Mutating an antibody against a DUF1450 protein

The starting design is an antibody Fv, a heavy and a light variable domain, for which modelling finds no reliable way to sit on its target, a DUF1450 domain-containing protein from Chloroflexota. All structures and binding outcomes here come from computation, not from experiment.

Target: MPKNSHKVKLALKYCGSCNPHVDLTRIARHLTKVAEARGDFQLVPLPEDGIDVVVILCGCPRACGNKAEVRARAGQSLLTAGESVNGRHVPEAHLPSTVEQELIKILDS

Starting design: VH: EVQLQESGPGLVKPSETLSLTCTVSGFSLTGYPVSWVRQPPGKGLEWLGVMTRSGTTHYNSVFKSRLTISKDNSKNQVSLKLSSVTAADTAVYYCARLAFSVNAIDYWGQGTLVTVSS VL: DIVLTQSPDSLAVSLGERATINCRASESVYLNYQDNLHWFQQKPGQPPKLLIYRASIRASGIPDRFSGSGSRTDFTLTISSLQAEDVAVYYCHQRKSKIQTFGGGTKVEIK

Predicted starting complex, target first:
């Protein structure tokens, strides 16, 4: 019996209480395209069980969505907050590619 | 149902190459890294290396010069080769899966004893 | 490589009493907002079994008498009321990044 290939589960958590300084939908659309092109991970809803990575998308530096309960939903997490990824400054134009690069480091670890 | 099964010769002569295969089922090697871990009789666990999802390998520095880990995704197999073995390489050898959802090893094979003896 | 030092090497505890096992890392295992330190139980003749992951989270099916605590470099596994089936060797394990390591193990016996 052939087995289906198992994909890494990626969920997005939007920070809902900040006035956004950056366009988070550009990041989300980019990750969707990367998932389609690579085929080794898939985007799933946050309530799903067995999430491997959560990407916390915050439009401002306050990072209100970066809560322990959110991080506990997944084995690993990435934070983008305003013009930063995991606390490192990243110009808005480079946010989608930088999040992809950090995600690939996790996927290949 | 997730399973990992080690197989290979139980006896290997000194100076030869120890060669083992881990056959996996219930998951894809494109989604999960697999580590090799060994345990000499009466001693602790010793990590040897990992085959990542993408095909990259990382090795314990102690074994790096003698160790090769490879995989065949279509056959669901991860292989271990350890060259120039001595009696110190006598151990139970395990393969073990890393699950990103817990960020830890979540399933182990049953292990296979390899004895290095003349 | 991150060296994990477990103490004690062995421990004898009366049934129903508390067992405490320590693991110290030579450098912080904290990365990506989590402590990448895990605990395994190995009963005689069996492969290891995951007990606790990310320092404090019980794996599925693990009784609530097992708990983990600590952060960064100092970690503790506690068995609040030792049962006969808990006789085993316990290992801490880290997977912060590419290289994984195990502690030397702690043998738990009934006094």
């Amino acid at each position: 019996m052939p087995k289906n290939s198992h994909k890494v589960k990626l969920a997005l958590k939007y920070c809902g209480s900040c006035n956004p300084h950056v366009d988070l939908t550009r990041i989300a659309r980019h990750l969707t395209k990367v998932a389609e092109a690579r085929g080794d991970f898939q985007l799933v809803p946050l309530p799903e069980d067995g999430i491997d990575v959560v990407v916390i998308l915050c439009g401002c530096p306050r990072a209100c969505g970066n809560k322990a309960e959110v991080r506990a939903r997944a084995g690993q997490s990435l934070l983008t907050a305003g013009e930063s990824v995991n606390g490192r400054h990243v110009p808005e134009a480079h946010l989608p590619s930088t999040v992809e690069q950090e995600l690939i480091k996790i996927l290949d670890s | 149902e997730v399973q990992l099964q080690e197989s290979g010769p139980g006896l290997v002569k000194p100076s030869e190459t120890l060669s083992l295969t881990c056959t996996v089922s219930g998951f894809s090697l494109t989604g999960y890294p697999v580590s090799w871990v060994r345990q000499p009789p009466g001693k602790g666990l010793e990590w040897l290396g990992v085959m990542t999802r993408s095909g990259t390998t990382h090795y314990n520095s102690v074994f790096k010069s003698r160790l090769t880990i490879s995989k065949d995704n279509s056959k669901n197999q991860v292989s271990l080769k350890l060259s120039s073995v001595t009696a110190a390489d006598t151990a139970v050898y395990y393969c073990a899966r890393l699950a990103f959802s817990v960020n830890a090893i979540d399933y182990w094979g049953q292990g296979t004893l390899v004895t290095v003896s003349s | 490589d991150i060296v994990l030092t477990q103490s004690p090497d062995s421990l004898a505890v009366s049934l129903g009493e508390r067992a405490t096992i320590n693991c110290r890392a030579s450098e912080s295992v904290y990365l990506n907002y989590q402590d990448n330190l895990h605990w395994f139980q190995q009963k005689p003749g069996q492969p290891p079994k995951l007990l606790i992951y990310r320092a404090s989270i019980r794996a599925s099916g693990i009784p609530d008498r097992f708990s983990g605590s600590g952060s960064r470099t100092d970690f503790t596994l506690t068995i609040s009321s030792l049962q006969a089936e808990d006789v085993a060797v316990y290992y801490c394990h880290q997977r912060k990044s590419k290289i994984q390591t195990f502690g030397g193990g702690t043998k738990v016996e009934i006094k």

Residues are numbered sequentially along each chain, with no antibody numbering scheme. Each trial is built on, and compared with, the best design so far. Its mutations are dropped unless they are said to be kept.

1. What does heavy Ser101→Asp do in CDR-H3? Predicted affinity falls. The mutation replaces a small neutral side chain with a negative one, but neither version settles on the target, so there are no dependable contacts to explain the difference.

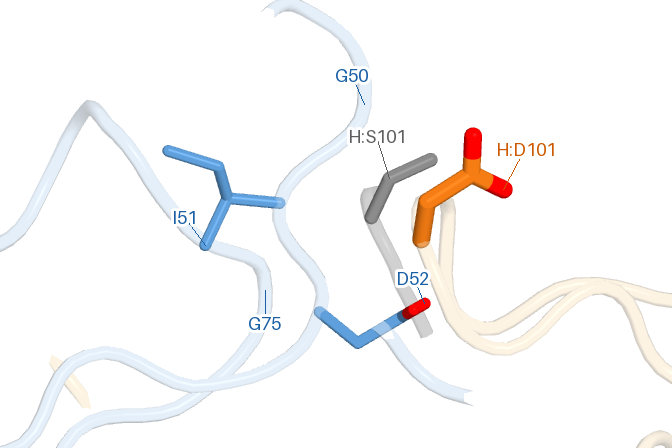
Heavy Ser101→Asp near target Gly50, Ile51, Asp52 and Gly75, with the old side chain gray, the new one orange and target residues blue. Dashes in these pictures mark polar contacts in a single prediction; the description keeps to bonds found in a majority of the models.

2. How does light Asn32→Ser/Tyr33→Arg fare in CDR-L1? It is a poorer predicted binder. One polar side chain shortens and an aromatic ring gives way to a positive charge. The placement stays uncertain, and the two effects cannot be separated.

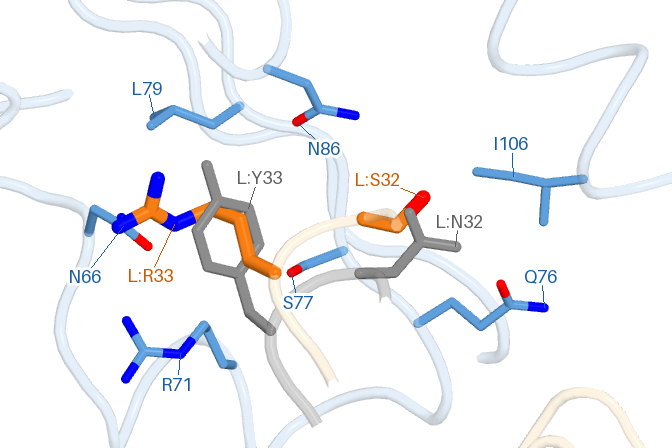
Light Asn32→Ser/Tyr33→Arg with target residues including Arg71, Gln76, Ser77 and Asn86.

3. What follows from heavy Arg53→Lys in CDR-H2? The modelled interaction gets weaker. Lysine keeps the charge but lacks arginine's flat, multiply hydrogen-bonding tip. With no trustworthy pose for either design, it is unclear whether that is the cause.

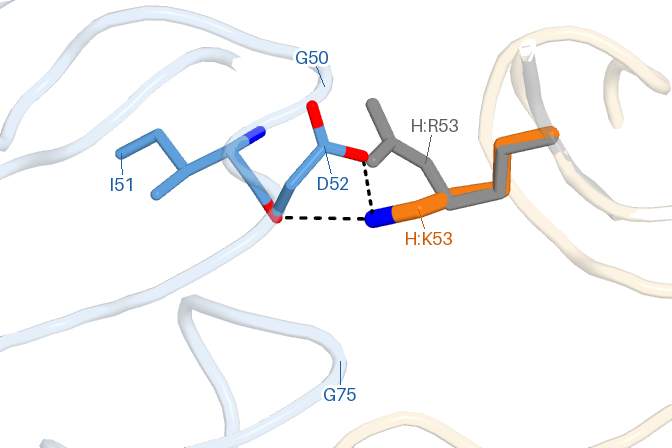
Heavy Arg53→Lys with target Gly50, Ile51, Asp52 and Gly75, the old binder laid onto the new pose.

4. What is the effect of heavy Val102→Ile in CDR-H3? Predicted affinity rises sharply, and the mutation is kept in a new best design so far. The antibody now has a well-defined place on the target, yet the isoleucine only grazes target Gly75. So light a contact hardly explains the gain. The extra carbon may instead help shape the loop so that its neighbours can engage.

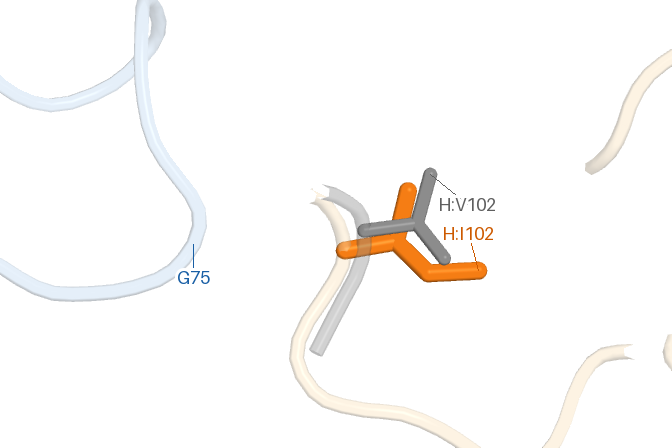
Heavy Val102→Ile beside target Gly75.

5. What happens with light Lys98→Tyr in CDR-L3? The modelled interaction gets much weaker. The lysine has no lasting contact with the target, but with tyrosine the whole pose becomes uncertain. Trading a flexible charged side chain for a rigid ring may disturb the loop indirectly.

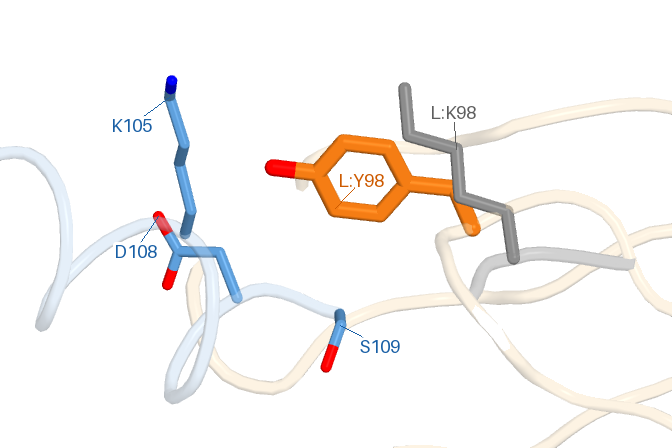
Light Lys98→Tyr with target Lys105, Asp108 and Ser109.

6. Where does heavy Phe27→Tyr/Ser28→Ala, in CDR-H1, leave the design? It is a far poorer predicted binder. Position 27 makes no stable target contact with either ring. Ser28 brushes target Asn4 and His6, and alanine loses even that. Two other hydrogen bonds also go, from heavy Thr30 to the backbone of target His6 and from light Asn32 to target Gln76. This suggests a wider shift in the fit, which either mutation could cause.

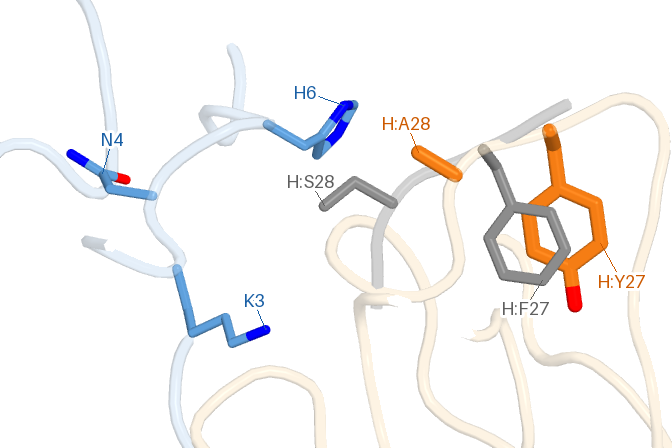
Heavy Phe27→Tyr/Ser28→Ala near target Lys3, Asn4 and His6.

7. How does the design respond to heavy Asn103→Lys/light Arg95→Leu, one mutation in each CDR3? Predicted affinity falls steeply. Heavy Asn103 rests against target Gly75 and Gln76, while light Arg95 lies against target Ser109 and hydrogen-bonds to it, backbone included. The variant has no reliable pose. Leucine's side chain cannot form such bonds, and lysine may be too long for the asparagine's place, but neither is tested alone.

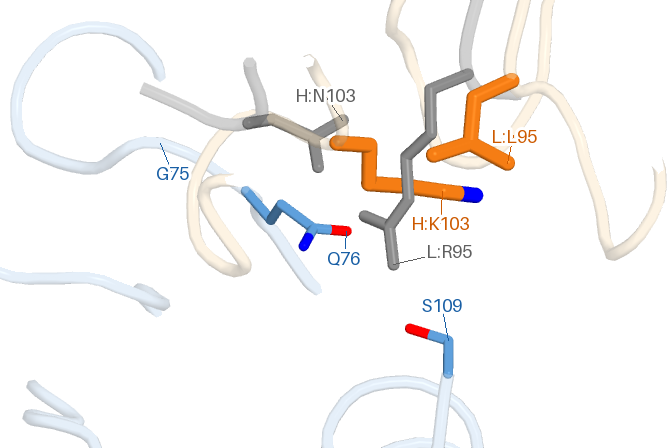
Heavy Asn103→Lys/light Arg95→Leu with target Gly75, Gln76 and Ser109.

8. What comes of heavy Phe100→Pro in CDR-H3? The modelled interaction becomes far weaker. The phenylalanine ring lies against target Val8 and Asp52, and with proline the antibody no longer finds a clear position. Proline both removes the broad packing surface and constrains the backbone, and either could matter here.

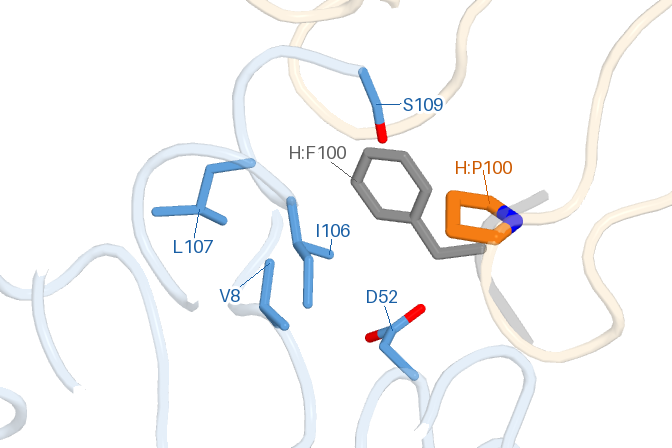
Heavy Phe100→Pro among target Val8, Asp52, Ile106, Leu107 and Ser109.

9. What does heavy Asn103→Thr/light Arg95→His do at the two positions from trial 7? The result is a much poorer predicted binder. The original contacts with target Gly75, Gln76 and Ser109 again give way to an uncertain pose. Both replacements can hydrogen-bond, so polarity alone seems insufficient. Reach and shape probably count at one or both positions.

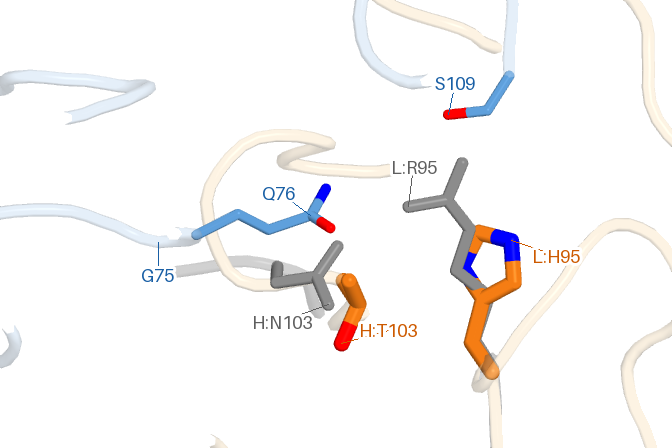
Heavy Asn103→Thr/light Arg95→His with target Gly75, Gln76 and Ser109, the variant laid onto the earlier design's pose.

10. How does heavy Phe100→Tyr/light Ser97→Thr, in CDR-H3 and CDR-L3, compare? Predicted affinity falls by a wide margin. Tyrosine keeps the packing on target Val8 and Asp52 and adds hydrogen bonds to the backbone of target Leu107 and Ser109. Light position 97 stays out of steady contact. Elsewhere, heavy Arg53 gains packing on target Leu107, and light Arg95 loses its packing on target Ser109. These contacts do not account for the drop. Burying a hydroxyl may cost more than its bonds repay, or the threonine may unsettle its loop.

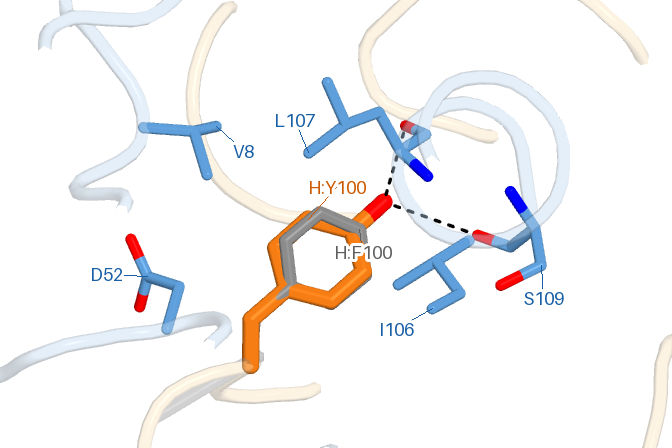
Heavy Phe100→Tyr among target Val8, Asp52, Ile106, Leu107 and Ser109.

11. What is the outcome of heavy Ser101→Arg in CDR-H3? The modelled interaction weakens greatly. Ser101 nestles against target Gly50, and its backbone hydrogen-bonds to target Asp52 and to the backbone of target Gly75. With arginine, no dependable pose remains. Bonds made by the backbone require a close approach, which a long side chain probably obstructs, even one that might be attracted to Asp52.

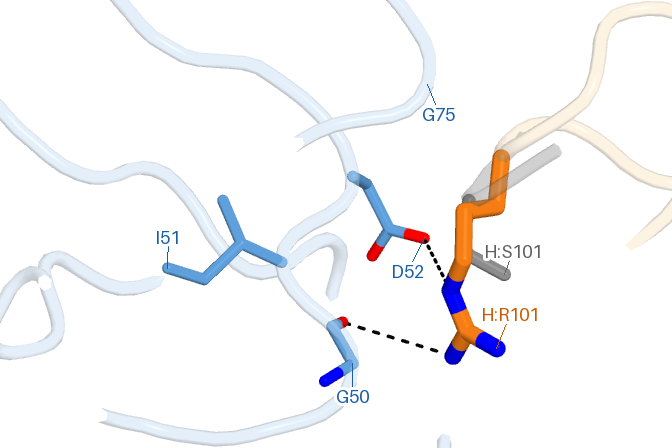
Heavy Ser101→Arg with target Gly50, Ile51, Asp52 and Gly75.

12. What does light Tyr33→Gly change in CDR-L1? It makes a better predicted binder and is kept alongside heavy Ile102. The tyrosine packs against target Arg71, Ser77, Leu79 and Asn86, whereas glycine only skims Arg71 and Ser77. However, neighbouring light Asn32 gains packing on target Gln76 and a backbone hydrogen bond to target Ser77, and heavy Arg53 comes to rest on target Leu107. Light Arg54 gives up its bond to the backbone of target Gly75, and light Arg95 its packing on target Ser109. Removing the ring plausibly lets the loop settle closer to the target's strand.

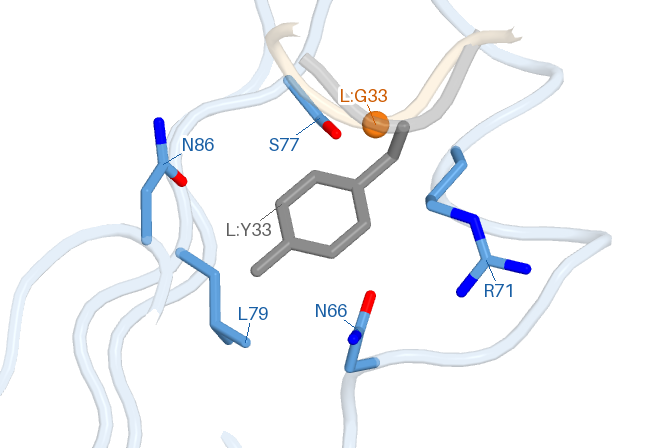
Light Tyr33→Gly with target Asn66, Arg71, Ser77, Leu79 and Asn86.

13. How does light Lys98→Tyr behave now that light Gly33 is present? Predicted affinity again falls sharply. Neither residue at 98 holds a target contact. Light Arg54 regains its bond to the backbone of target Gly75, but heavy Thr30 loses its bond to the backbone of target His6, and heavy Arg53 no longer packs on target Val8 and Asp40. Together with trial 5, this suggests that position 98 influences how the antibody sits from outside the interface.

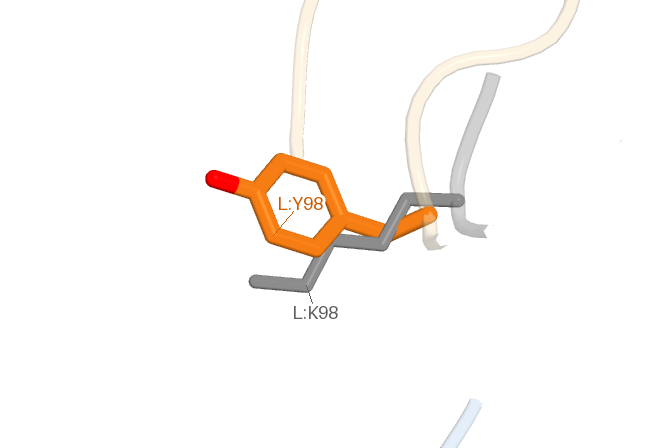
Light Lys98→Tyr, with no target residue close enough to be drawn.

14. What happens with light Asn32→Met in CDR-L1? The design becomes a far poorer predicted binder. Asn32 packs against target Gln76, hydrogen-bonds to target Gln76 and Asn86, and bonds through its backbone to target Ser77. With methionine the placement becomes unreliable. A longer, nonpolar side chain cannot stand in for the amide's hydrogen bonds, and may pull the backbone out of position too.

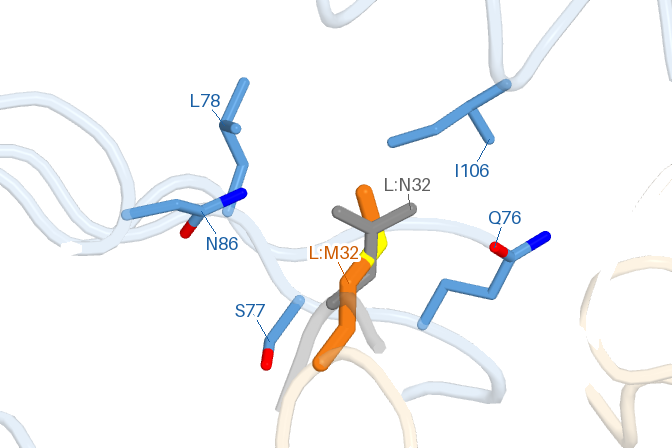
Light Asn32→Met with target Gln76, Ser77, Leu78, Asn86 and Ile106.

15. What does heavy Ser101→Arg do in the design carrying light Gly33? The modelled interaction gets much weaker, as in trial 11. Arginine bonds to the backbone of target Ile51 and packs on target Gly75, but serine's packing on target Gly50 and its backbone bonds to target Asp52 and Gly75 disappear. Other contacts shift as well. Heavy Pro33 and Phe100 gain packing on target Ser109 and Ile106, respectively, and light Arg54 bonds to target Gly75. Meanwhile heavy Thr30 and Tyr32 lose their hold on target His6, and heavy Arg53 leaves target Val8. The interface seems to make room for arginine only by rearranging.

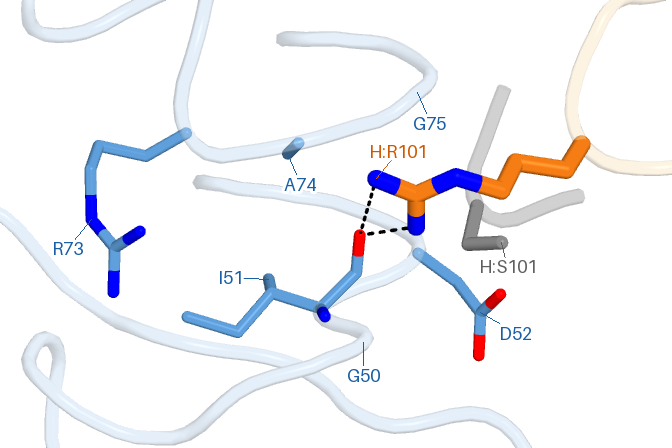
Heavy Ser101→Arg with target Gly50, Ile51, Asp52, Arg73, Ala74 and Gly75.

16. How does heavy Ser28→Val/His58→Arg, in CDR-H1 and CDR-H2, turn out? Predicted affinity rises, and both mutations are kept. Valine preserves serine's packing on target Asn4 but gives up its hydrogen bond to that residue's backbone. His58 has no consistent contact, while the longer arginine reaches the backbone of target Asp108. Heavy Thr30 loses its bond to target His6, heavy Ser54 its packing on target Asp108, and light Gln34 its packing on target Gly75. A positive side chain should suit the acidic end of the target's helix, but neither mutation can be credited separately.

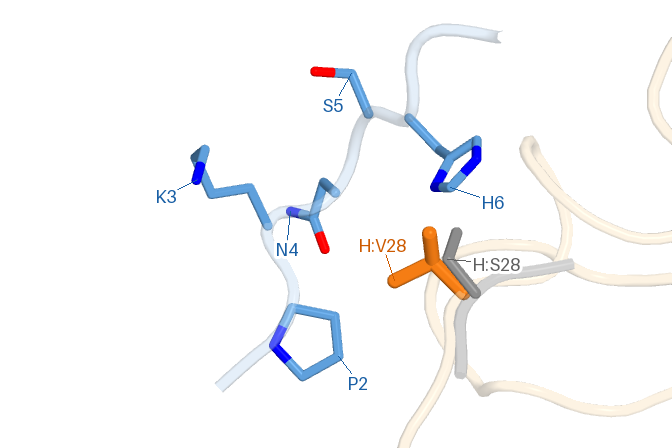
Heavy Ser28→Val near target Pro2, Lys3, Asn4, Ser5 and His6.

The best design overall comes from trial 16 and carries heavy Ser28→Val/His58→Arg/Val102→Ile and light Tyr33→Gly. It is a far better predicted binder than the starting design, with a confidently modelled interface.

Final design: VH: EVQLQESGPGLVKPSETLSLTCTVSGFVLTGYPVSWVRQPPGKGLEWLGVMTRSGTTRYNSVFKSRLTISKDNSKNQVSLKLSSVTAADTAVYYCARLAFSINAIDYWGQGTLVTVSS VL: DIVLTQSPDSLAVSLGERATINCRASESVYLNGQDNLHWFQQKPGQPPKLLIYRASIRASGIPDRFSGSGSRTDFTLTISSLQAEDVAVYYCHQRKSKIQTFGGGTKVEIK

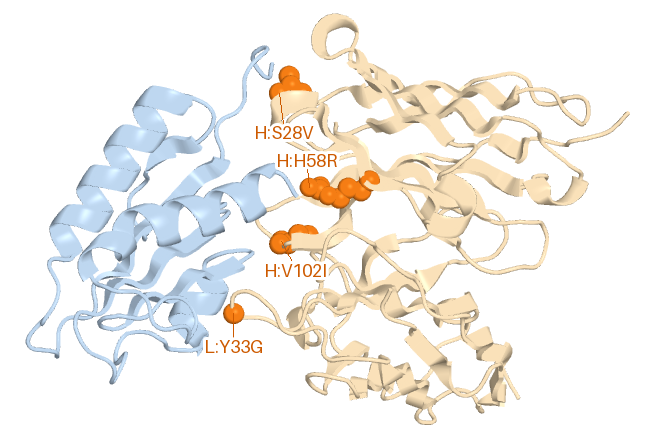
The whole final complex, with the target pale blue, the binder pale orange and side chains that differ from the start as orange spheres.

What does this target want from a binder? The predictions favor a close fit of CDR-H3: a nonpolar ring at heavy 100 against target Val8, Asp52 and Leu107, a small serine at heavy 101 whose backbone can reach target Asp52 and Gly75, and isoleucine over valine at heavy 102. Along the target's Gln76–Ser77 strand, they favor hydrogen-bonding amides at light 32 and heavy 103. Beside these, glycine suits light 33, where its backbone bonds to target Arg71.

The target's C-terminal end draws polar and positive partners in the model. Heavy Ser54 and Arg58 bond to target Asp108, and light Arg95 to target Ser109. Heavy Arg53 bonds to the backbone of target Leu107 and forms a salt bridge with target Asp40, despite the like charge of target Arg38 nearby. At the N-terminal end, heavy Val28 and Thr30 meet target Asn4, and heavy Tyr32 rests on target His6.

The predictions disfavor proline at heavy 100, aspartate or arginine at heavy 101, lysine at heavy 53, methionine at light 32 and tyrosine at light 98. They also argue against replacing heavy Asn103 and light Arg95 together. Extra contacts alone are a poor guide here, and the models favor side chains that let the loops lie close to the target.